# Antibody substitutions at an EFTu/EF1A domain protein interface

The target is the translation elongation factor EFTu/EF1A C-terminal domain-containing protein from Bacillota.

Target sequence: MLLLEAEIYLHKPSDSASALKNDLETRHIIRPSINFGNDQLFSGDIWALHQEKMFYRGVNYTVLIKMPTIESEAFESIGRFVRPGNSFRIQTGLRVIGTGTIKDYIYEE

Starting antibody Fv, with heavy (HC) and light (LC) chains each numbered sequentially: VH: QITLKESGPTLVKPTQTLTLTCTVSGFSVKNADVHWIRQPPGKALEWLGVIEYDGKTEYNAAFMSRLTITKDNSKNQVVLTMNNMDPVDTATYYCARANDLSPALDYWGQGTLVTVSS VL: DIQMTQSPSSLSASVGDRVTITCKASQDIHHNLAWYQQKPGKAPKLLIYDTDNRRTGVPDRFSGSGYGTDFTFTISSLQPEDIATYFCQQYYGLPLTFGQGTKLEIK

A model of the two together, with the target as the first chain:
């Protein structure tokens, strides 16, 4: 399992035509796809770190992203992209809804 | 309370044009994507197309040449038009709303059976 | 197009039984899989989205699992009111595509 601490930014409509139509409530599971730039998508559960009740579009948040489907083979294939300071895209399917920057990570077997 | 309701003719002759209206309540079509799906009797569901919140449309290639989806934001209505109907187009027709982040179809209309017969 | 293949096509089980239905996608759809219940003469009802997220108000005897191409829907203890057709649907890409359905009967 890969665990990311990241800063995320959900696009607002003025940033991108593919922005979400609504802000996200943190009481629901938030499970987008994460794209580290290798043309592969991985599911990631986004969790609030500071008791935020909402993730507003157009606002930066520091979050935890839990990626339980990334096992050792997948992590070896993406390891060069998973580094502090590296960017990633946040997607639903092929639709890009935001971006993020890795702050830190832990890989647990 | 979120609802969708399909309305239109229940009997259509071959070659005629079908027009169905989806009237929604509890949300605005200017803020949501609305899909059309059909189910032939005893068969699997078939996706027909979508009109997105901003008016962009996508159609199933199998129906693309005879299918048009439009909407009227002020009436909160989405309209399906399907030309050149054939007996194989006999089905229950549904409109449904997609969720924003996880675009499963979270609310469906009750459906309307359209029979294409001479 | 992404094909969804469901099995079994029909299933008969007793009240209290564990019921398992599988769905296979023709390509990787990651978590983008929903499960629906359809009772005769009614519209489909969304039960589970994003593989394993139960919709609010859905009993916890319903669950989903899987990732990528292989997905499972489970009813942990079958109830009489669970008589329906169940089907999966992918929303990774357009066109949206559905499994052919599993007709569930009690007995």
């Amino acid at each position: 399992m890969l665990l990311l601490e990241a800063e995320i930014y959900l696009h607002k409509p003025s940033d991108s035509a593919s922005a979400l139509k609504n802000d996200l409530e943190t009481r629901h599971i938030i499970r987008p796809s994460i794209n580290f730039g290798n043309d592969q998508l991985f599911s990631g559960d986004i969790w609030a770190l500071h008791q935020e009740k909402m993730f507003y579009r157009g606002v930066n948040y520091t979050v935890l992203i839990k990626m339980p489907t990334i096992e050792s083979e997948a992590f070896e294939s993406i390891g060069r992209f998973v580094r502090p300071g590296n960017s990633f895209r946040i997607q639903t399917g092929l639709r890009v809804i935001g971006t993020g920057t890795i702050k830190d990570y832990i890989y647990e077997e | 309370q979120i609802t969708l309701k399909e309305s239109g003719p229940t009997l259509v002759k071959p070659t005629q044009t079908l027009t169905l209206t989806c009237t929604v309540s509890g949300f605005s079509v200017k803020n949501a994507d609305v899909h059309w799906i059909r189910q032939p009797p005893g068969k699997a569901l078939e996706w027909l197309g979508v009109i997105e919140y901003d008016g962009k449309t996508e159609y199933n290639a199998a129906f693309m040449s005879r299918l048009t989806i439009t909407k009227d934001n002020s009436k909160n209505q989405v309209v399906l038009t399907m030309n050149n109907m054939d007996p194989v187009d006999t089905a229950t027709y549904y409109c449904a709303r997609a969720n924003d982040l996880s675009p499963a179809l979270d609310y469906w209309g009750q459906g309307t059976l359209v029979t294409v017969s001479s | 197009d992404i094909q969804m293949t469901q099995s079994p096509s029909s299933l008969s089980a007793s009240v209290g039984d564990r019921v398992t239905i599988t769905c296979k996608a023709s390509q990787d759809i990651h978590h983008n899989l929903a499960w629906y219940q359809q009772k005769p003469g009614k519209a489909p009802k969304l039960l589970i989205y994003d593989t394993d997220n139960r919709r609010t108000g859905v009993p916890d005897r319903f669950s989903g699992s899987g990732y990528g191409t292989d997905f499972t829907f489970t009813i942990s203890s079958l109830q009489p009111e669970d008589i329906a057709t169940y089907f999966c649907q992918q929303y990774y890409g357009l066109p949206l595509t559905f499994g052919q359905g599993t007709k569930l009967e009690i007995k």

All structures and binding effects here are predicted by computer, and none is measured in a laboratory.

## The contacts with target R31 and K21

Trial 1. What does LC D52→E, a longer acid in CDR-L2, do to binding?

Result: The substitution is expected to reduce affinity sharply. LC D52 forms a salt bridge with target R31, whereas the glutamate variant cannot be placed reliably on the target. Since the charge is the same, the site probably depends on the shorter reach of aspartate. The starting design remains the running best.

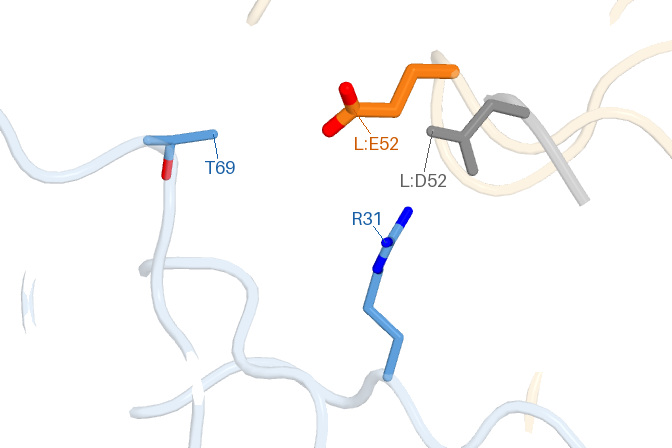
LC D52→E is shown near target R31 and T69, with the old side chain in gray, the new one in orange and target residues in blue. Dashes in these pictures mark polar contacts in a single prediction; the text goes by what most predictions agree on, which may be fewer bonds.

Trial 2. What happens when HC Y53→S trades an aromatic ring in CDR-H2 for a small polar side chain?

Result: Predicted binding is improved, and HC S53 joins the running best. Tyrosine hydrogen-bonds to the backbone of target A17 and rests against target K21, while serine keeps only the K21 contact. Losing a bond does not explain a gain, but a small residue may fit more easily beside the lysine.

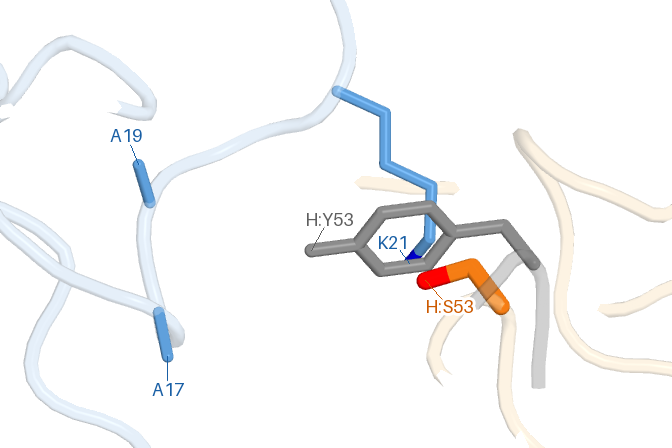
HC Y53→S is shown with target A17, A19 and K21.

## The HC loops around target K21

Trial 3. Does removing a CDR-H1 side chain with HC N31→G matter?

Result: Predicted binding is essentially unchanged. Asparagine only grazes target K21, and glycine does the same, so the amide seems to contribute little. The running best keeps HC N31.

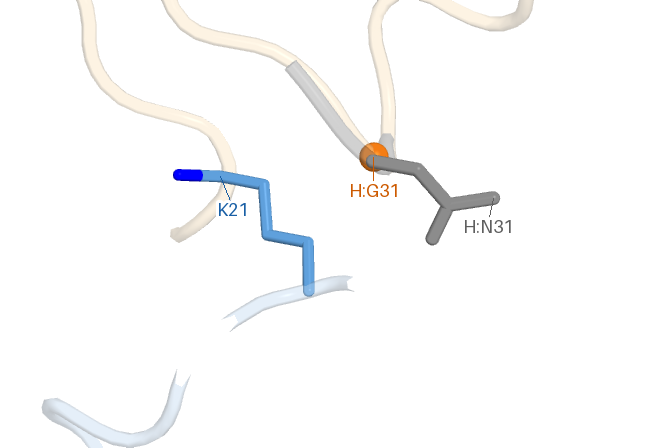
HC N31→G is shown beside target K21.

Trial 4. How does the design respond to HC D100→W in CDR-H3?

Result: Predicted binding is greatly reduced, so the aspartate stays. HC D100 forms salt bridges with target K21 and R95 and lies against L20 and K21. It also hydrogen-bonds to the target backbone at K21 and N22, and to the N22 side chain. With tryptophan, no dependable model of the complex emerges. A bulky, neutral ring presumably cannot sustain this polar network.

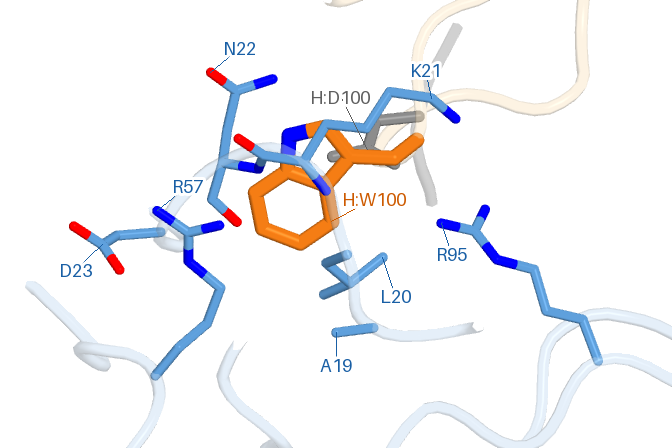
HC D100→W is laid onto the earlier design's pose, among target residues including L20, K21, N22 and R95.

Trial 5. What is the effect of adding a negative charge with HC N31→D?

Result: Expected affinity stays about level, and the substitution is not kept. An acid could in principle pair with target K21, but the aspartate makes only the same glancing contact as asparagine, with no salt bridge.

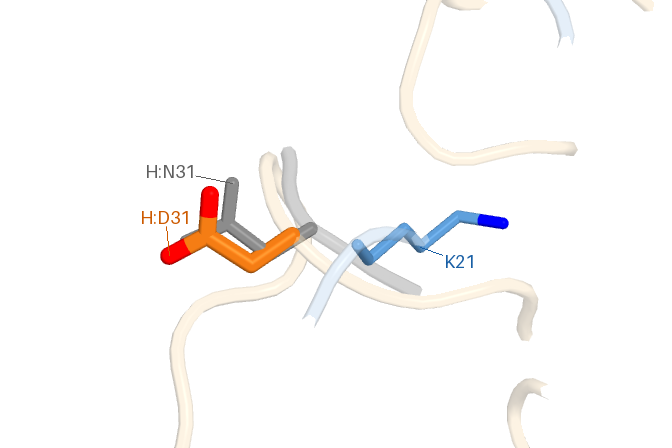
HC N31→D is shown with target K21.

Trial 6. What about a positive charge at that position, HC N31→R?

Result: There is no appreciable change in predicted binding. The longer arginine reaches target N22 as well as K21, but merely brushes both, apparently too lightly to matter. HC N31 stays.

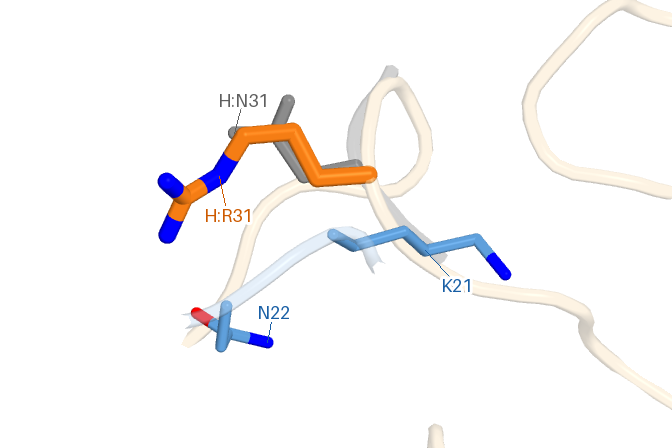
HC N31→R is shown near target K21 and N22.

Trial 7. How does a longer polar side chain fare in CDR-H2, with HC S53→Q?

Result: This substitution is expected to reduce affinity. Glutamine sits against target K21 as serine does, but HC D100 loses its hydrogen bond to the side chain of target N22. The added bulk may disturb the neighboring network. The running best retains serine.

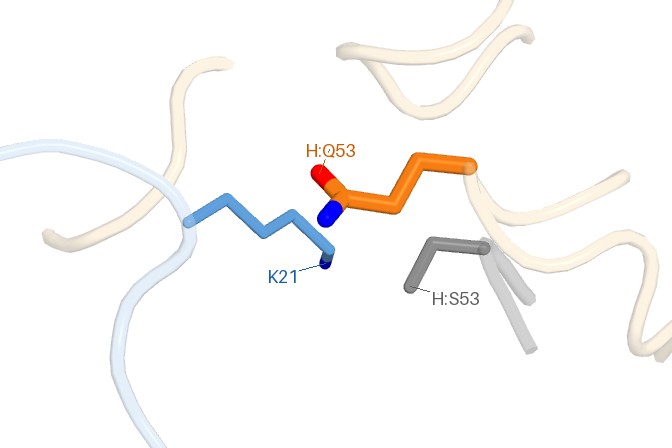
HC S53→Q is shown beside target K21.

Trial 8. What does a small hydroxyl group do in CDR-H1, with HC N31→S?

Result: Predicted binding is much the same, and asparagine is retained. Serine, too, only skims target K21. Taken with glycine, aspartate and arginine, this suggests a peripheral position that is indifferent to size and charge.

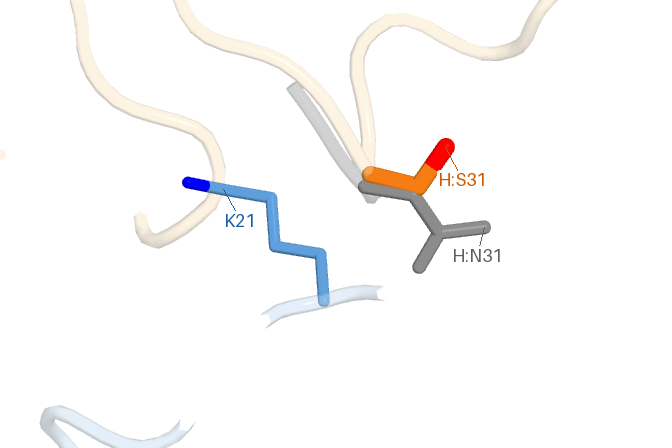
HC N31→S is shown with target K21.

## The CDR3 loops and the target stretch from T92 to R95

Trial 9. What follows from replacing a CDR-H3 proline, HC P103→N?

Result: Predicted binding is reduced, so proline stays. HC P103 has only faint contact with target T92, while asparagine forms a hydrogen bond to it. The contacts alone do not account for the loss. Proline restricts the backbone, and its hold on the loop's shape may be worth more than the new bond.

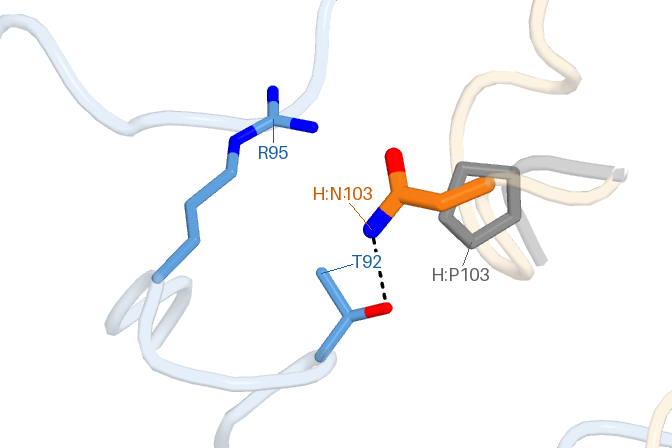
HC P103→N is shown near target T92 and R95.

Trial 10. How does LC Y92→L, aromatic to aliphatic in CDR-L3, affect the design?

Result: The substitution is expected to enhance affinity and is carried forward. LC Y92 lies against target L41 and G93 in the starting design, but by this trial it meets them only lightly. Leucine keeps just a slight contact with G93. No new interaction explains the gain, although the smaller side chain may be easier to accommodate.

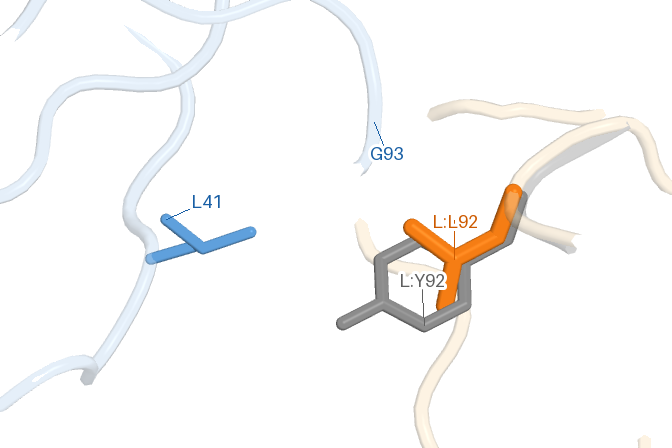
LC Y92→L is shown with target L41 and G93.

Trial 11. What happens with HC D100→L, a nonpolar side chain closer to aspartate in size?

Result: Predicted affinity falls steeply, and HC D100 is kept. Leucine cannot supply the salt bridges to target K21 and R95 or any side-chain hydrogen bonds, and the way this variant sits on the target is uncertain. Since leucine and tryptophan both fare badly, the missing carboxylate is a likelier cause than bulk alone.

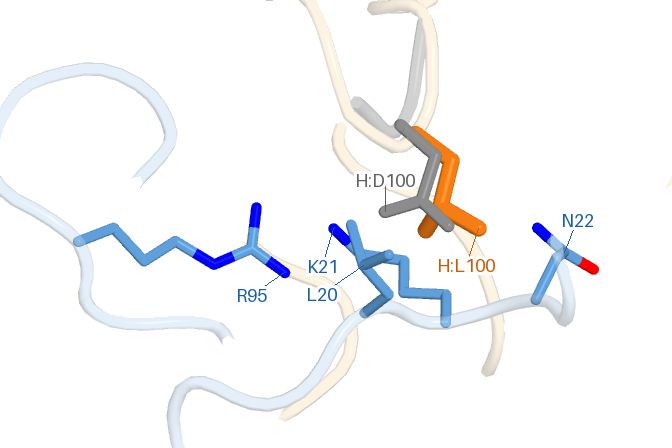
HC D100→L is laid onto the earlier design's pose, with target L20, K21, N22 and R95.

Trial 12. Does lengthening another CDR-H3 acid, HC D106→E, make a difference?

Result: Predicted binding is effectively unchanged, and the running best keeps aspartate. Neither residue makes lasting contact with the target. That probably explains the contrast with LC D52, where the same exchange alters a salt-bridging residue.

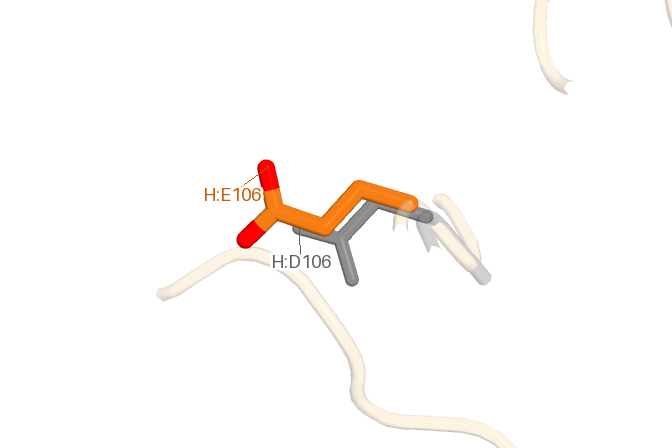
HC D106→E is shown with no target residue near enough to draw.

## The CDR2 loops and CDR-L1

Trial 13. What does a large ring do in CDR-H2, with HC S53→W?

Result: Affinity is expected to drop, so serine remains. Tryptophan keeps the contact with target K21 and adds one with A17, yet this brings no net benefit. Tyrosine, glutamine and tryptophan all trail serine here, which points to a preference for a small side chain.

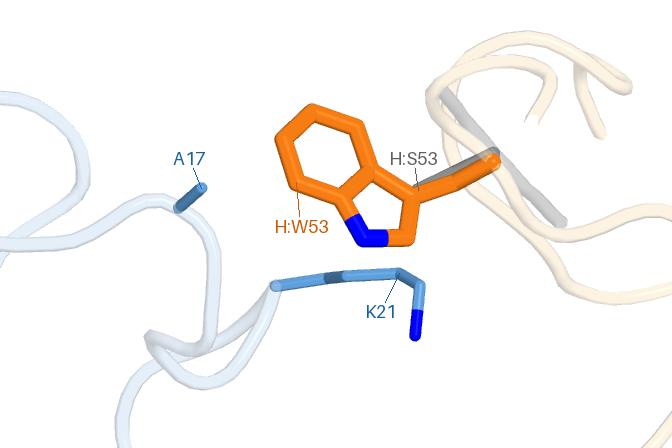
HC S53→W is shown with target A17 and K21.

Trial 14. How does swapping an amide for a hydrocarbon in CDR-L2, LC N53→L, turn out?

Result: Predicted binding is improved, and LC L53 enters the running best. Asparagine rests against target I29, while leucine lies against both I29 and R31. A nonpolar side chain plausibly makes a better match for the isoleucine and the aliphatic stem of the arginine.

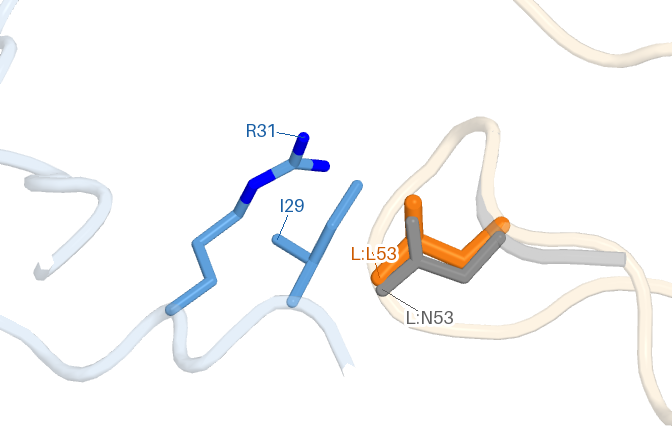
LC N53→L is shown beside target I29 and R31.

Trial 15. What comes of exchanging one ring for another in CDR-L1, LC H30→Y?

Result: Modelled affinity holds roughly steady, and histidine is retained. Both rings lean on target L41. Tyrosine gives up the hydrogen bond to the L41 backbone, while LC L92 gains a contact with target L94. The loss and the gain may offset each other.

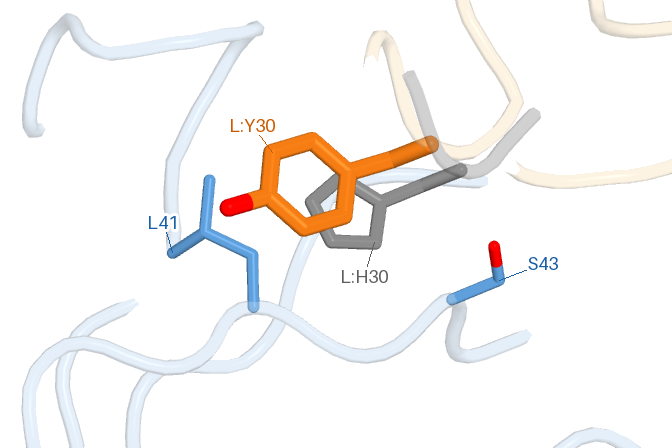
LC H30→Y is shown with target L41 and S43.

Trial 16. Does moving the side-chain branch with LC L53→I matter?

Result: Predicted binding is about the same, so leucine stays. Isoleucine covers target I29 and R31 as leucine does. Elsewhere, HC P103 settles more closely against target T92, without evident benefit. Nonpolar character seems to count for more at LC position 53 than the exact branching.

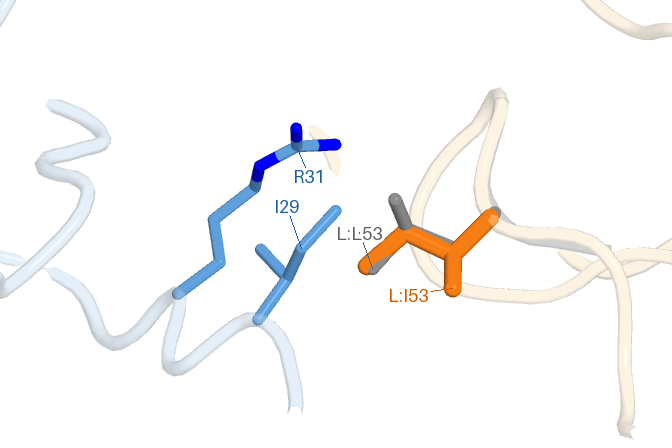
LC L53→I is shown with target I29 and R31.

## The interface as a whole

The best design overall combines HC Y53→S, LC Y92→L and LC N53→L, and its predicted binding is greatly improved over the start.

Final sequence: VH: QITLKESGPTLVKPTQTLTLTCTVSGFSVKNADVHWIRQPPGKALEWLGVIESDGKTEYNAAFMSRLTITKDNSKNQVVLTMNNMDPVDTATYYCARANDLSPALDYWGQGTLVTVSS VL: DIQMTQSPSSLSASVGDRVTITCKASQDIHHNLAWYQQKPGKAPKLLIYDTDLRRTGVPDRFSGSGYGTDFTFTISSLQPEDIATYFCQQYLGLPLTFGQGTKLEIK

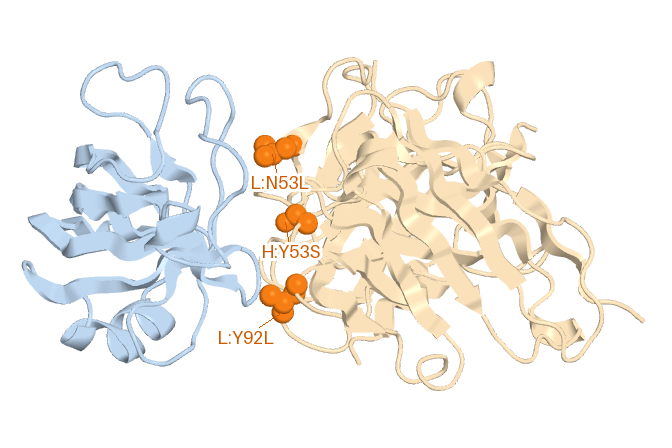
The whole final complex is shown with the target in pale blue, the binder in pale orange and side chains that differ from the start as orange spheres.

In the heavy chain, the predictions favor acids facing the target's basic residues: HC D100 between target K21 and R95, and HC D33 paired with K21. Nearby, they prefer a small residue at HC position 53 and proline over asparagine at HC position 103. HC L101, never varied, supplies nonpolar contact with target L20, L24 and I30.

In the light chain, they favor the short acid LC D52 against target R31, leucine or isoleucine at LC position 53 over target I29 and R31, and leucine over tyrosine at LC position 92. Either histidine or tyrosine serves at LC position 30, beside target L41. LC H31, D50 and Y67 add hydrogen bonds around target R31 and S43, though their importance is untested.

The predictions argue most strongly against making HC D100 nonpolar or lengthening LC D52, and they also discourage enlarging HC S53. The substitutions tried at HC N31 and D106 offer little. An added contact or hydrogen bond is not enough reason to keep a substitution, since either can accompany weaker predicted binding.